# Nanobody design against a Rothia BetR N-terminal domain protein

The target is the transcription regulator BetR N-terminal domain-containing protein from Rothia.

Target sequence: MYFMNTGRSISVEVGMNVRAELARSGQTIAAAATALNMSAPAFRRRLKGQVPFNVAELKEIQRITGTPFSDLVKVTEKAIAV

Starting nanobody, numbered sequentially rather than by an antibody scheme: QVQLVESGGGLVQAGGSLRLSCAASGSISSIEIMGWYRQAPGKERELVAAIILSLNVKYYADSVKGRFTISRDNAKNTVYLQMNSLKPEDTAVYYCAARDGRTGDKYWGQGTQVTVSS

Backbone model:
């Protein structure tokens, strides 16, 4: 129980933001993965927060969705809490 | 293990400025976030500012937005809190904090007192 709360990470919330913005902009997971030059499974791991998105990947997501970088990385205070 | 050492606290008149520093040492390669918390007597500790190191994304409590700035040097071993336009309600012990992104381990400094006189 105690350690489950530490699993809510910045990567999980950023992944949720990216998934939401792909849906809003009409972009498929397959198209986004291709745009980032990665396989669909690798892209899904990032959407789940299992692997963090890096800055270059998020800039590419900004390009294809029109969503500002700042919105993609906007996370809750709980996610940044020490 | 990670060690955090704060400096820069002190007594300042309202409207003044202080700059806090937090030097990090030890096994710091997987630290994902560093930040500043404060605790006034009789109050709960609250987040003041934080920075996500890999993304250089910064967060501020509403009460300090526009007055405080978190930053780090290029070596990425030290974070700063520039505190401008200080108010008596900013009086607190300020703590540097860090979280390891791989393990979830949390580290805290000893705290540095900031006192703002009217």
């Amino acid at each position: 129980m105690y350690f489950m709360n530490t699993g809510r990470s910045i990567s999980v919330e950023v992944g949720m933001n990216v998934r939401a913005e792909l849906a809003r902009s009409g972009q498929t997971i397959a198209a986004a993965a291709t745009a980032l030059n990665m396989s669909a499974p690798a892209f899904r791991r990032r959407l789940k927060g299992q692997v963090p998105f890096n800055v270059a990947e998020l800039k590419e997501i900004q390009r294809i969705t029109g969503t500002p970088f700042s919105d993609l990385v906007k996370v809750t205070e709980k996610a940044i809490a020490v | 293990q990670v060690q955090l050492v704060e400096s820069g606290g002190g007594l300042v008149q309202a409207g003044g400025s202080l700059r806090l520093s937090c030097a990090a040492s030890g096994s710091i390669s997987s630290i994902e976030i560093m930040g500043w918390y404060r605790q006034a007597p009789g109050k709960e500790r609250e987040l003041v500012a934080a920075i996500i190191l890999s993304l250089n994304v910064k967060y501020y409590a509403d009460s300090v937005k526009g007055r405080f700035t978190i930053s780090r040097d290029n070596a990425k071993n030290t974070v700063y809190l520039q505190m401008n336009s200080l108010k008596p309600e900013d009086t607190a012990v300020y703590y540097c904090a860090a979280r390891d992104g791989r393990t979830g381990d949390k580290y805290w400094g000893q705290g540095t007192q900031v006192t703002v006189s009217s």

All structures and outcomes here are computed predictions; none has been measured in an experiment.

## CDR contacts with the target's hydrophobic residues

The first candidate carries V57I in CDR2, and its predicted affinity is lower than that of the starting design. The binder's Val57 rests against Val73 in a target helix, and isoleucine meets the same residue without reaching any other. The extra carbon thus brings no new partner, although the contacts do not show why it carries a cost. The starting sequence remains the working design.

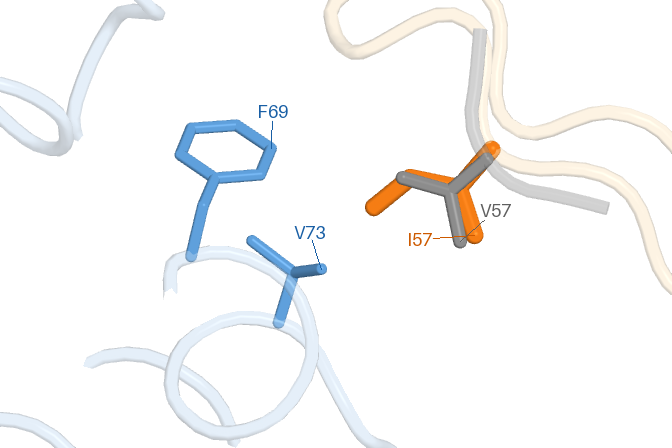
V57I beside target Phe69 and Val73, with the old side chain in gray, the new one in orange and the target's residues in blue. Each close-up shows one of several predicted models, with close polar atoms joined by dashes; the text counts only contacts that most of the models share.

With I33Q/A97V, in CDR1 and CDR3, the nanobody comes out far behind in the prediction, and the model cannot place it reliably on the target. In the working design, Ile33 lies against target Ile10 and Ile80, while Ala97 sits against target Val82. Glutamine would put a polar amide among hydrocarbon side chains, and valine could crowd a spot that alanine already fills. Either could be responsible, and the pair is discarded.

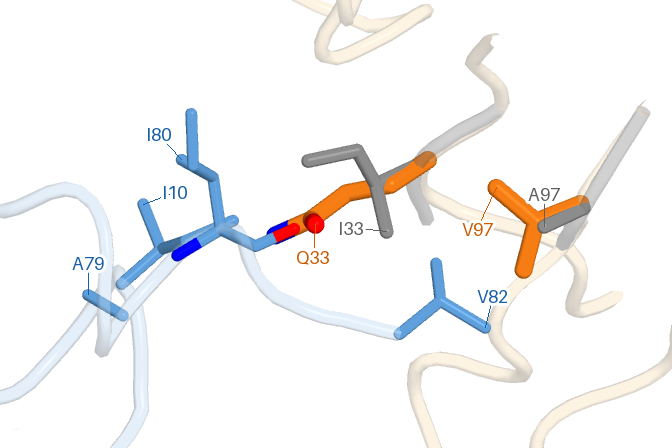
I33Q/A97V laid onto the working design's pose, with target Ile10, Ala79, Ile80 and Val82.

E32L/L55F, in CDR1 and CDR2, underperforms in silico. The binder's Glu32 only grazes target Ile10, and its Leu55 is loosely associated with target Phe53, Val55, Leu58 and Val73. After the change, Leu32 makes firm contact with Ile10, and Phe55 settles against Val55, Leu58 and Val73. Closer hydrophobic packing usually helps, so these contacts do not explain the result, and the loss cannot be assigned to either mutation alone. Neither is kept.

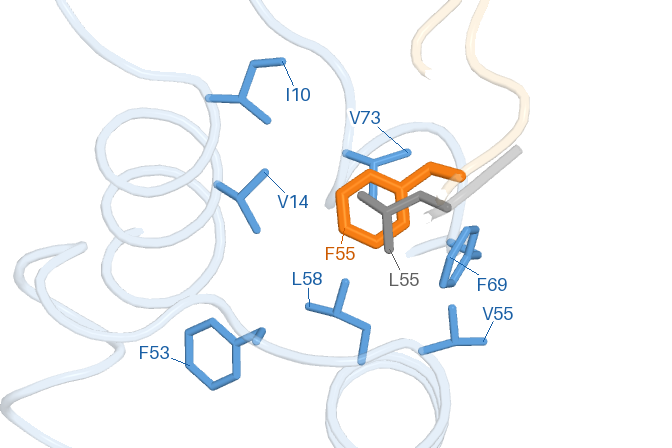
L55F among target Ile10, Val14, Phe53, Val55, Leu58, Phe69 and Val73.

## Along the target's C-terminal segment

Y59L/R99G, which changes CDR2 and CDR3, is predicted to be very harmful and leaves no dependable model of the complex. Before the change, the binder's Tyr59 leans on target Ile80, and its Arg99 forms hydrogen bonds to the backbone of target Ala79 and Ala81. Leucine offers less surface than the tyrosine ring, while glycine has no side chain to make those bonds. This candidate cannot separate the two effects, and it is set aside.

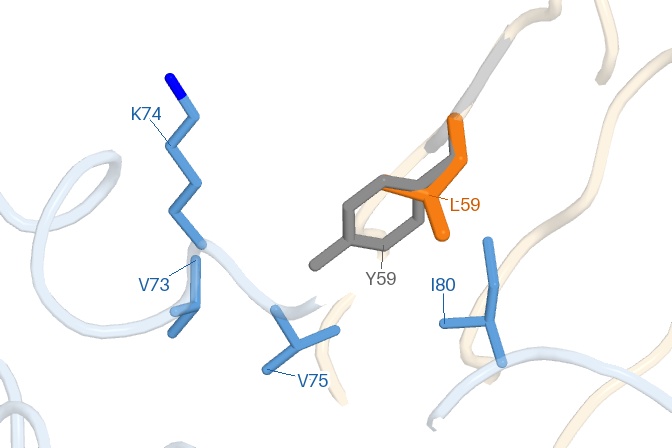
Y59L laid onto the working design's pose, near target Val73, Lys74, Val75 and Ile80.

For R99N alone, predicted affinity is much lower, and the nanobody's position is again uncertain. Asparagine can donate hydrogen bonds, but it is far shorter than arginine and uncharged. It probably cannot span the distance from CDR3 to the backbone of target Ala79 and Ala81, which suggests that polarity alone is not enough here. Arg99 stays.

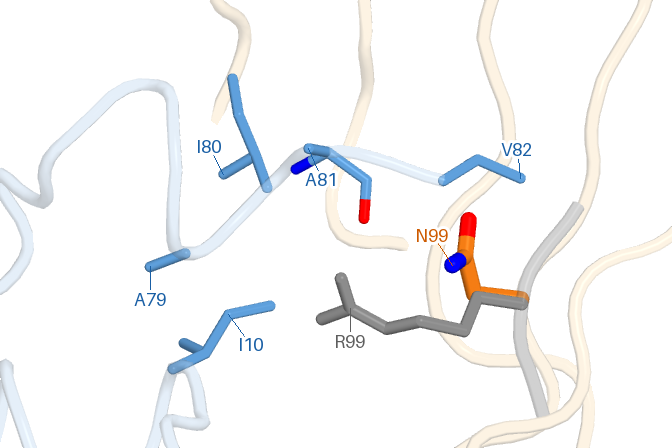
R99N laid onto the working design's pose, with target Ile10, Ala79, Ile80, Ala81 and Val82.

The CDR2 mutation Y59R is predicted to be harmless, though it brings no clear benefit. Arginine keeps the contact that tyrosine makes with target Ile80, as its long aliphatic stem allows, and adds a hydrogen bond to the backbone of target Val75. Meanwhile Leu47, in the binder's framework, loses its own contact with Ile80. The gain and the loss may roughly cancel, and the working design keeps Tyr59.

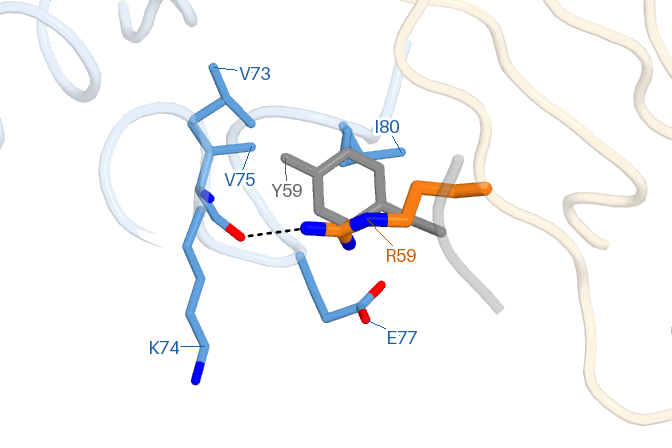
Y59R alongside target Val73, Lys74, Val75, Glu77 and Ile80.

R99T in CDR3 makes the modelled interaction much weaker, with no trustworthy placement of the binder. Threonine has a hydroxyl group, but holds it close to its own backbone on a short, branched side chain. Like asparagine, it seems unable to replace arginine's bonds to target Ala79 and Ala81, and it is not adopted.

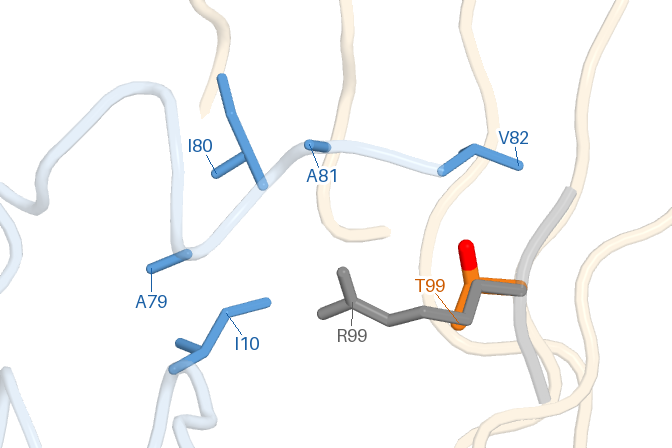
R99T laid onto the working design's pose, near target Ile10, Ala79, Ile80, Ala81 and Val82.

The combination E32L/R99T also falls far behind in the prediction. No reliable complex emerges, so there is no telling whether Leu32 in CDR1 improves on glutamate's faint contact with target Ile10. R99T already has this effect by itself, and the leucine evidently does not make up for it. Both mutations are dropped.

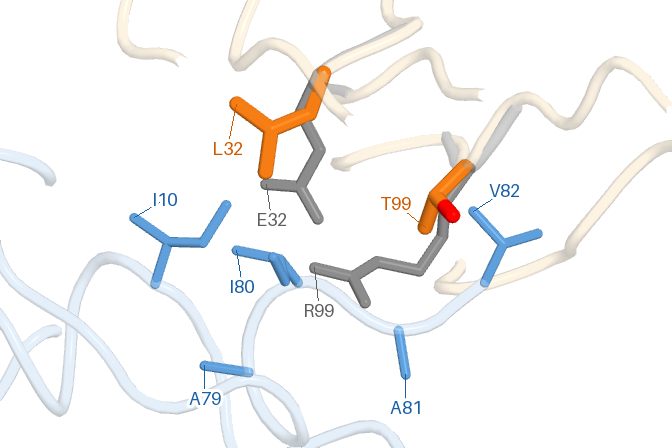
E32L/R99T laid onto the working design's pose, with target Ile10, Ala79, Ile80, Ala81 and Val82.

I33V in CDR1 outperforms the working design in silico. Isoleucine at this position contacts both Ile10 and Ile80 of the target, whereas valine, one carbon smaller, keeps only Ile80. Losing a contact does not in itself explain a gain. One possibility is that the smaller side chain lets the surrounding residues sit more comfortably while the site stays hydrophobic. The I33V candidate becomes the working design.

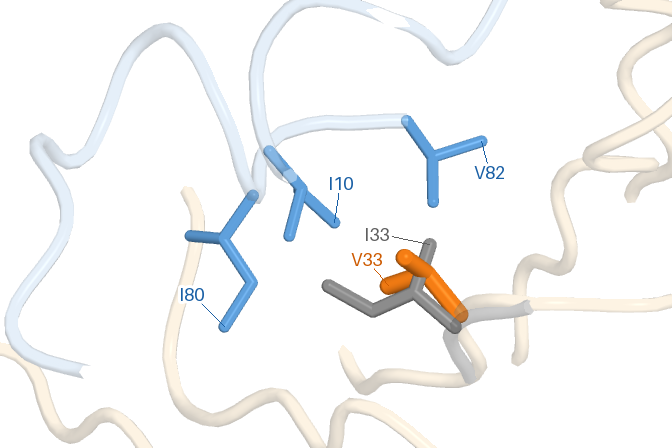
I33V next to target Ile10, Ile80 and Val82.

## CDR2 and CDR3 around the binding site

S54Y in CDR2 leaves predicted affinity about the same. The binder's Ser54 only brushes target Val55. Tyrosine instead lies against Pro52 in a target loop, and the binder's Glu32 comes into firmer contact with target Ile10. Aromatic rings often pair well with proline, but here the added contacts yield no clear advantage. The working design is unchanged.

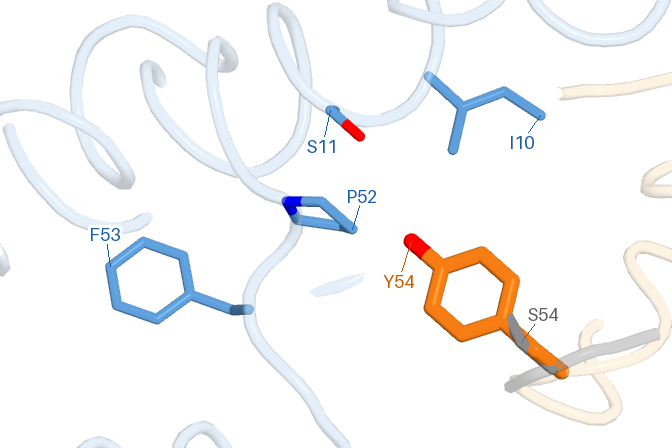
S54Y with target Ile10, Ser11, Pro52 and Phe53.

With G104L in CDR3, the modelled interaction gets much weaker. The binder's Gly104 has only a glancing contact with target Thr6, while leucine presses against target Gly7 and Ser9, and the nanobody shifts on the target. In the new position, the binder's Glu32 and Val33 both contact target Ile10, and Glu32 also bonds to its backbone. However, the binder's Leu47 and Tyr59 lose their hold on target Glu77, including a hydrogen bond from the tyrosine. The bulky side chain may push the binder out of a better arrangement, or the loop may need glycine's flexibility. Gly104 is retained.

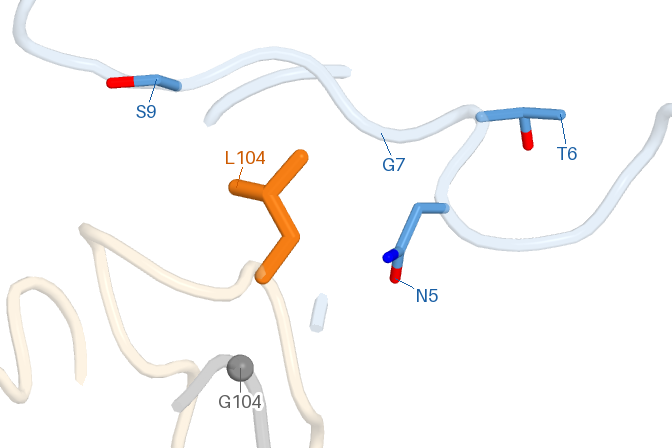
G104L near target Asn5, Thr6, Gly7 and Ser9.

Predicted affinity is far lower for the CDR3 mutation R99I, and the model finds no convincing way to dock the nanobody. In the current working design, Arg99 lies against target Val82 as well as bonding to the backbone of target Ala79 and Ala81. Isoleucine could supply hydrophobic surface, but its side chain cannot form hydrogen bonds. Taken with the asparagine and threonine results, this suggests that the position needs both length and hydrogen-bond donors, so arginine remains.

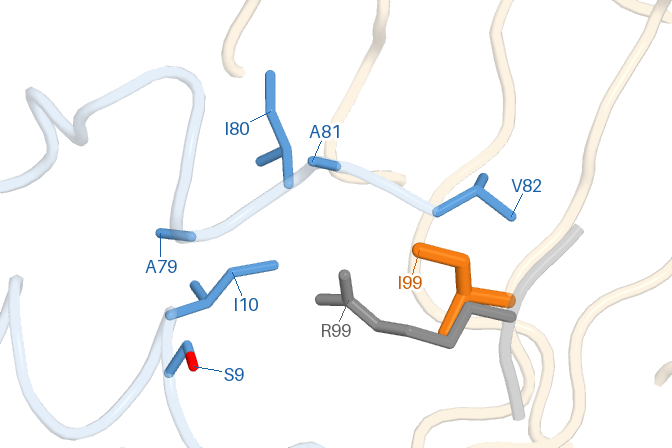
R99I with target Ser9, Ile10, Ala79, Ile80, Ala81 and Val82.

## The middle of the binding face

S54Y/V57F, both in CDR2, comes out ahead in the prediction. Where the binder's Val57 meets only target Val73, the phenylalanine ring spreads across Val73, Lys74, Val75 and Ile80. The binder's Tyr54 stays in light contact with target Pro52, Phe53 and Val55, and its Glu32 again firms up against target Ile10. Since S54Y alone makes little difference, Phe57 is the likelier source of the gain, though the two may cooperate. A broad, flat ring appears to cover surface that neither valine nor isoleucine reaches. Both mutations enter the working design.

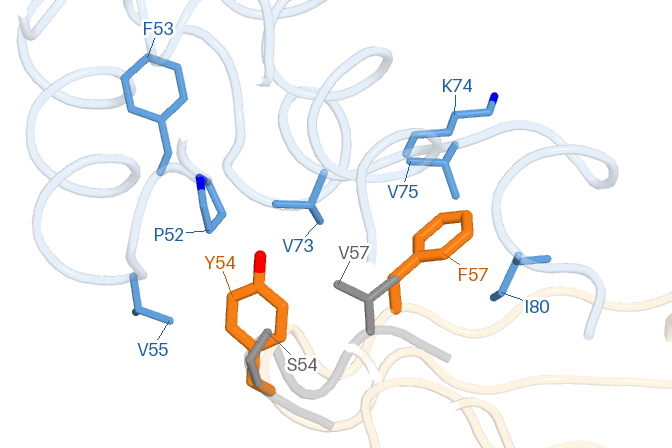
S54Y/V57F with target Pro52, Phe53, Val55, Val73, Lys74, Val75 and Ile80.

Adding L55Y in CDR2 is predicted to be helpful. In the working design, Leu55 rests on target Val73. Tyrosine keeps that contact, extends to target Ile10 and Leu58, and forms a hydrogen bond to the backbone of target Phe53. Its neighbor in the binder, Tyr54, also settles against target Val55. The site seems to suit a ring that fills hydrophobic space and carries a polar tip for the backbone. Phenylalanine lacks that hydroxyl, but it was tried together with E32L and in an earlier design, so the comparison does not isolate the hydrogen bond. L55Y is carried forward.

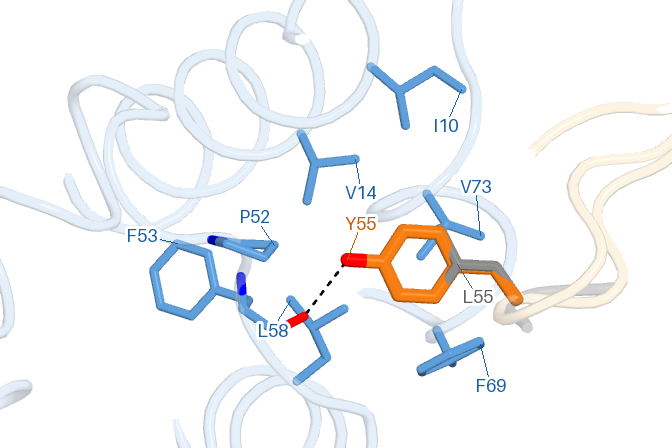
L55Y among target Ile10, Val14, Pro52, Phe53, Leu58, Phe69 and Val73.

A98P in CDR3 underperforms by a wide margin in silico. The binder's Ala98 is only just in reach of target Val82, and proline has no consistent contact with the target. The larger changes lie elsewhere: the binder's Val33 and Ala50 lose target Ile80, and its Ile52 loses target Val75, although its Leu47 picks up Ile80. Proline restricts the backbone and removes an amide hydrogen, so it may distort the base of CDR3, next to Arg99, and unsettle the wider interface. The working design keeps Ala98.

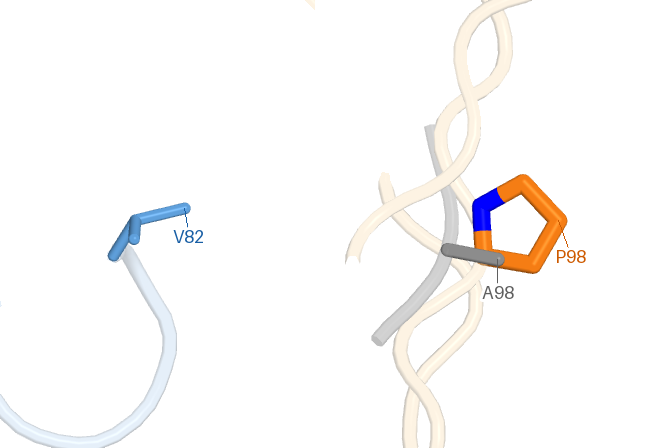
A98P beside target Val82.

The CDR2 reversion F57V weakens the modelled interaction. Valine retains target Val73 but gives up the ring's contacts with target Lys74, Val75 and Ile80. Other binder residues let go as well: Ala50 from target Ile80, Ile52 from target Val75, and Tyr54 from target Val55. This single change shows that Phe57 contributes in the prediction, and suggests that it also helps seat the rest of CDR2. Phenylalanine stays.

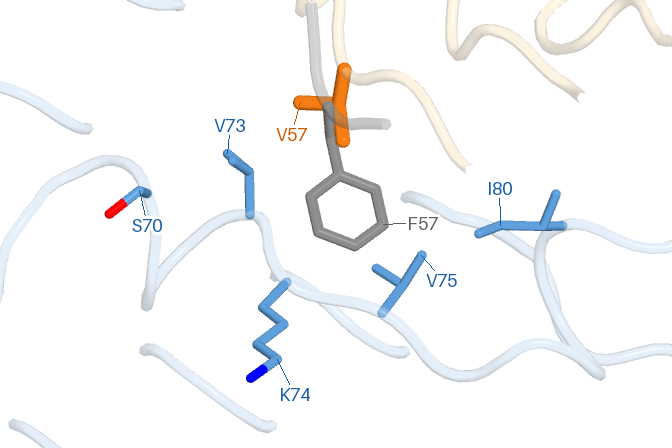
F57V with target Ser70, Val73, Lys74, Val75 and Ile80.

## The interface as a whole

The best design carries I33V/S54Y/L55Y/V57F. Its predicted affinity is much higher than that of the starting nanobody, and its interface is modelled with confidence.

Final sequence: QVQLVESGGGLVQAGGSLRLSCAASGSISSIEVMGWYRQAPGKERELVAAIILYYNFKYYADSVKGRFTISRDNAKNTVYLQMNSLKPEDTAVYYCAARDGRTGDKYWGQGTQVTVSS

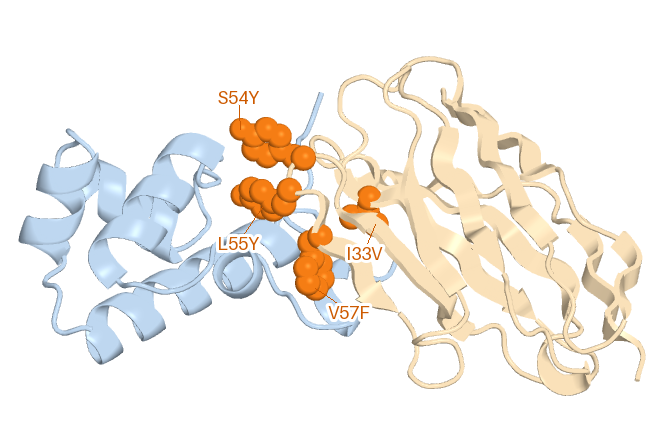
The whole final complex, with the target in pale blue, the binder in pale orange and the side chains that differ from the start as orange spheres.

The predictions favor a binder that holds the target's C-terminal segment through both backbone hydrogen bonds and hydrophobic contact. Arg99 appears central, with a long side chain that bonds to target Ala79 and Ala81. The binder's Tyr37 bonds to the backbone of target Val82 and surrounds its side chain together with Ala97, Arg99, Lys106 and Trp108. Target Ile80 is covered by the binder's Val33, Ala50, Ile52, Phe57 and Tyr59, with valine preferred to isoleucine at position 33. Tyr59 and Leu47 also engage target Glu77, though position 59 accepts arginine.

In CDR2, the predictions favor aromatic rings: phenylalanine at binder position 57 to span target Val73 to Val75 and Ile80, and tyrosine at position 55 to meet target Ile10, Leu58 and Val73 while bonding to the backbone of Phe53. The binder's Tyr54 ends up against target Asn54 and Val55, with a backbone hydrogen bond to the latter, but shows no clear benefit when added alone.

The changes to avoid, by these predictions, are a shorter or nonpolar replacement for Arg99, proline at binder position 98, a bulky residue such as leucine in place of Gly104, and valine or isoleucine at position 57.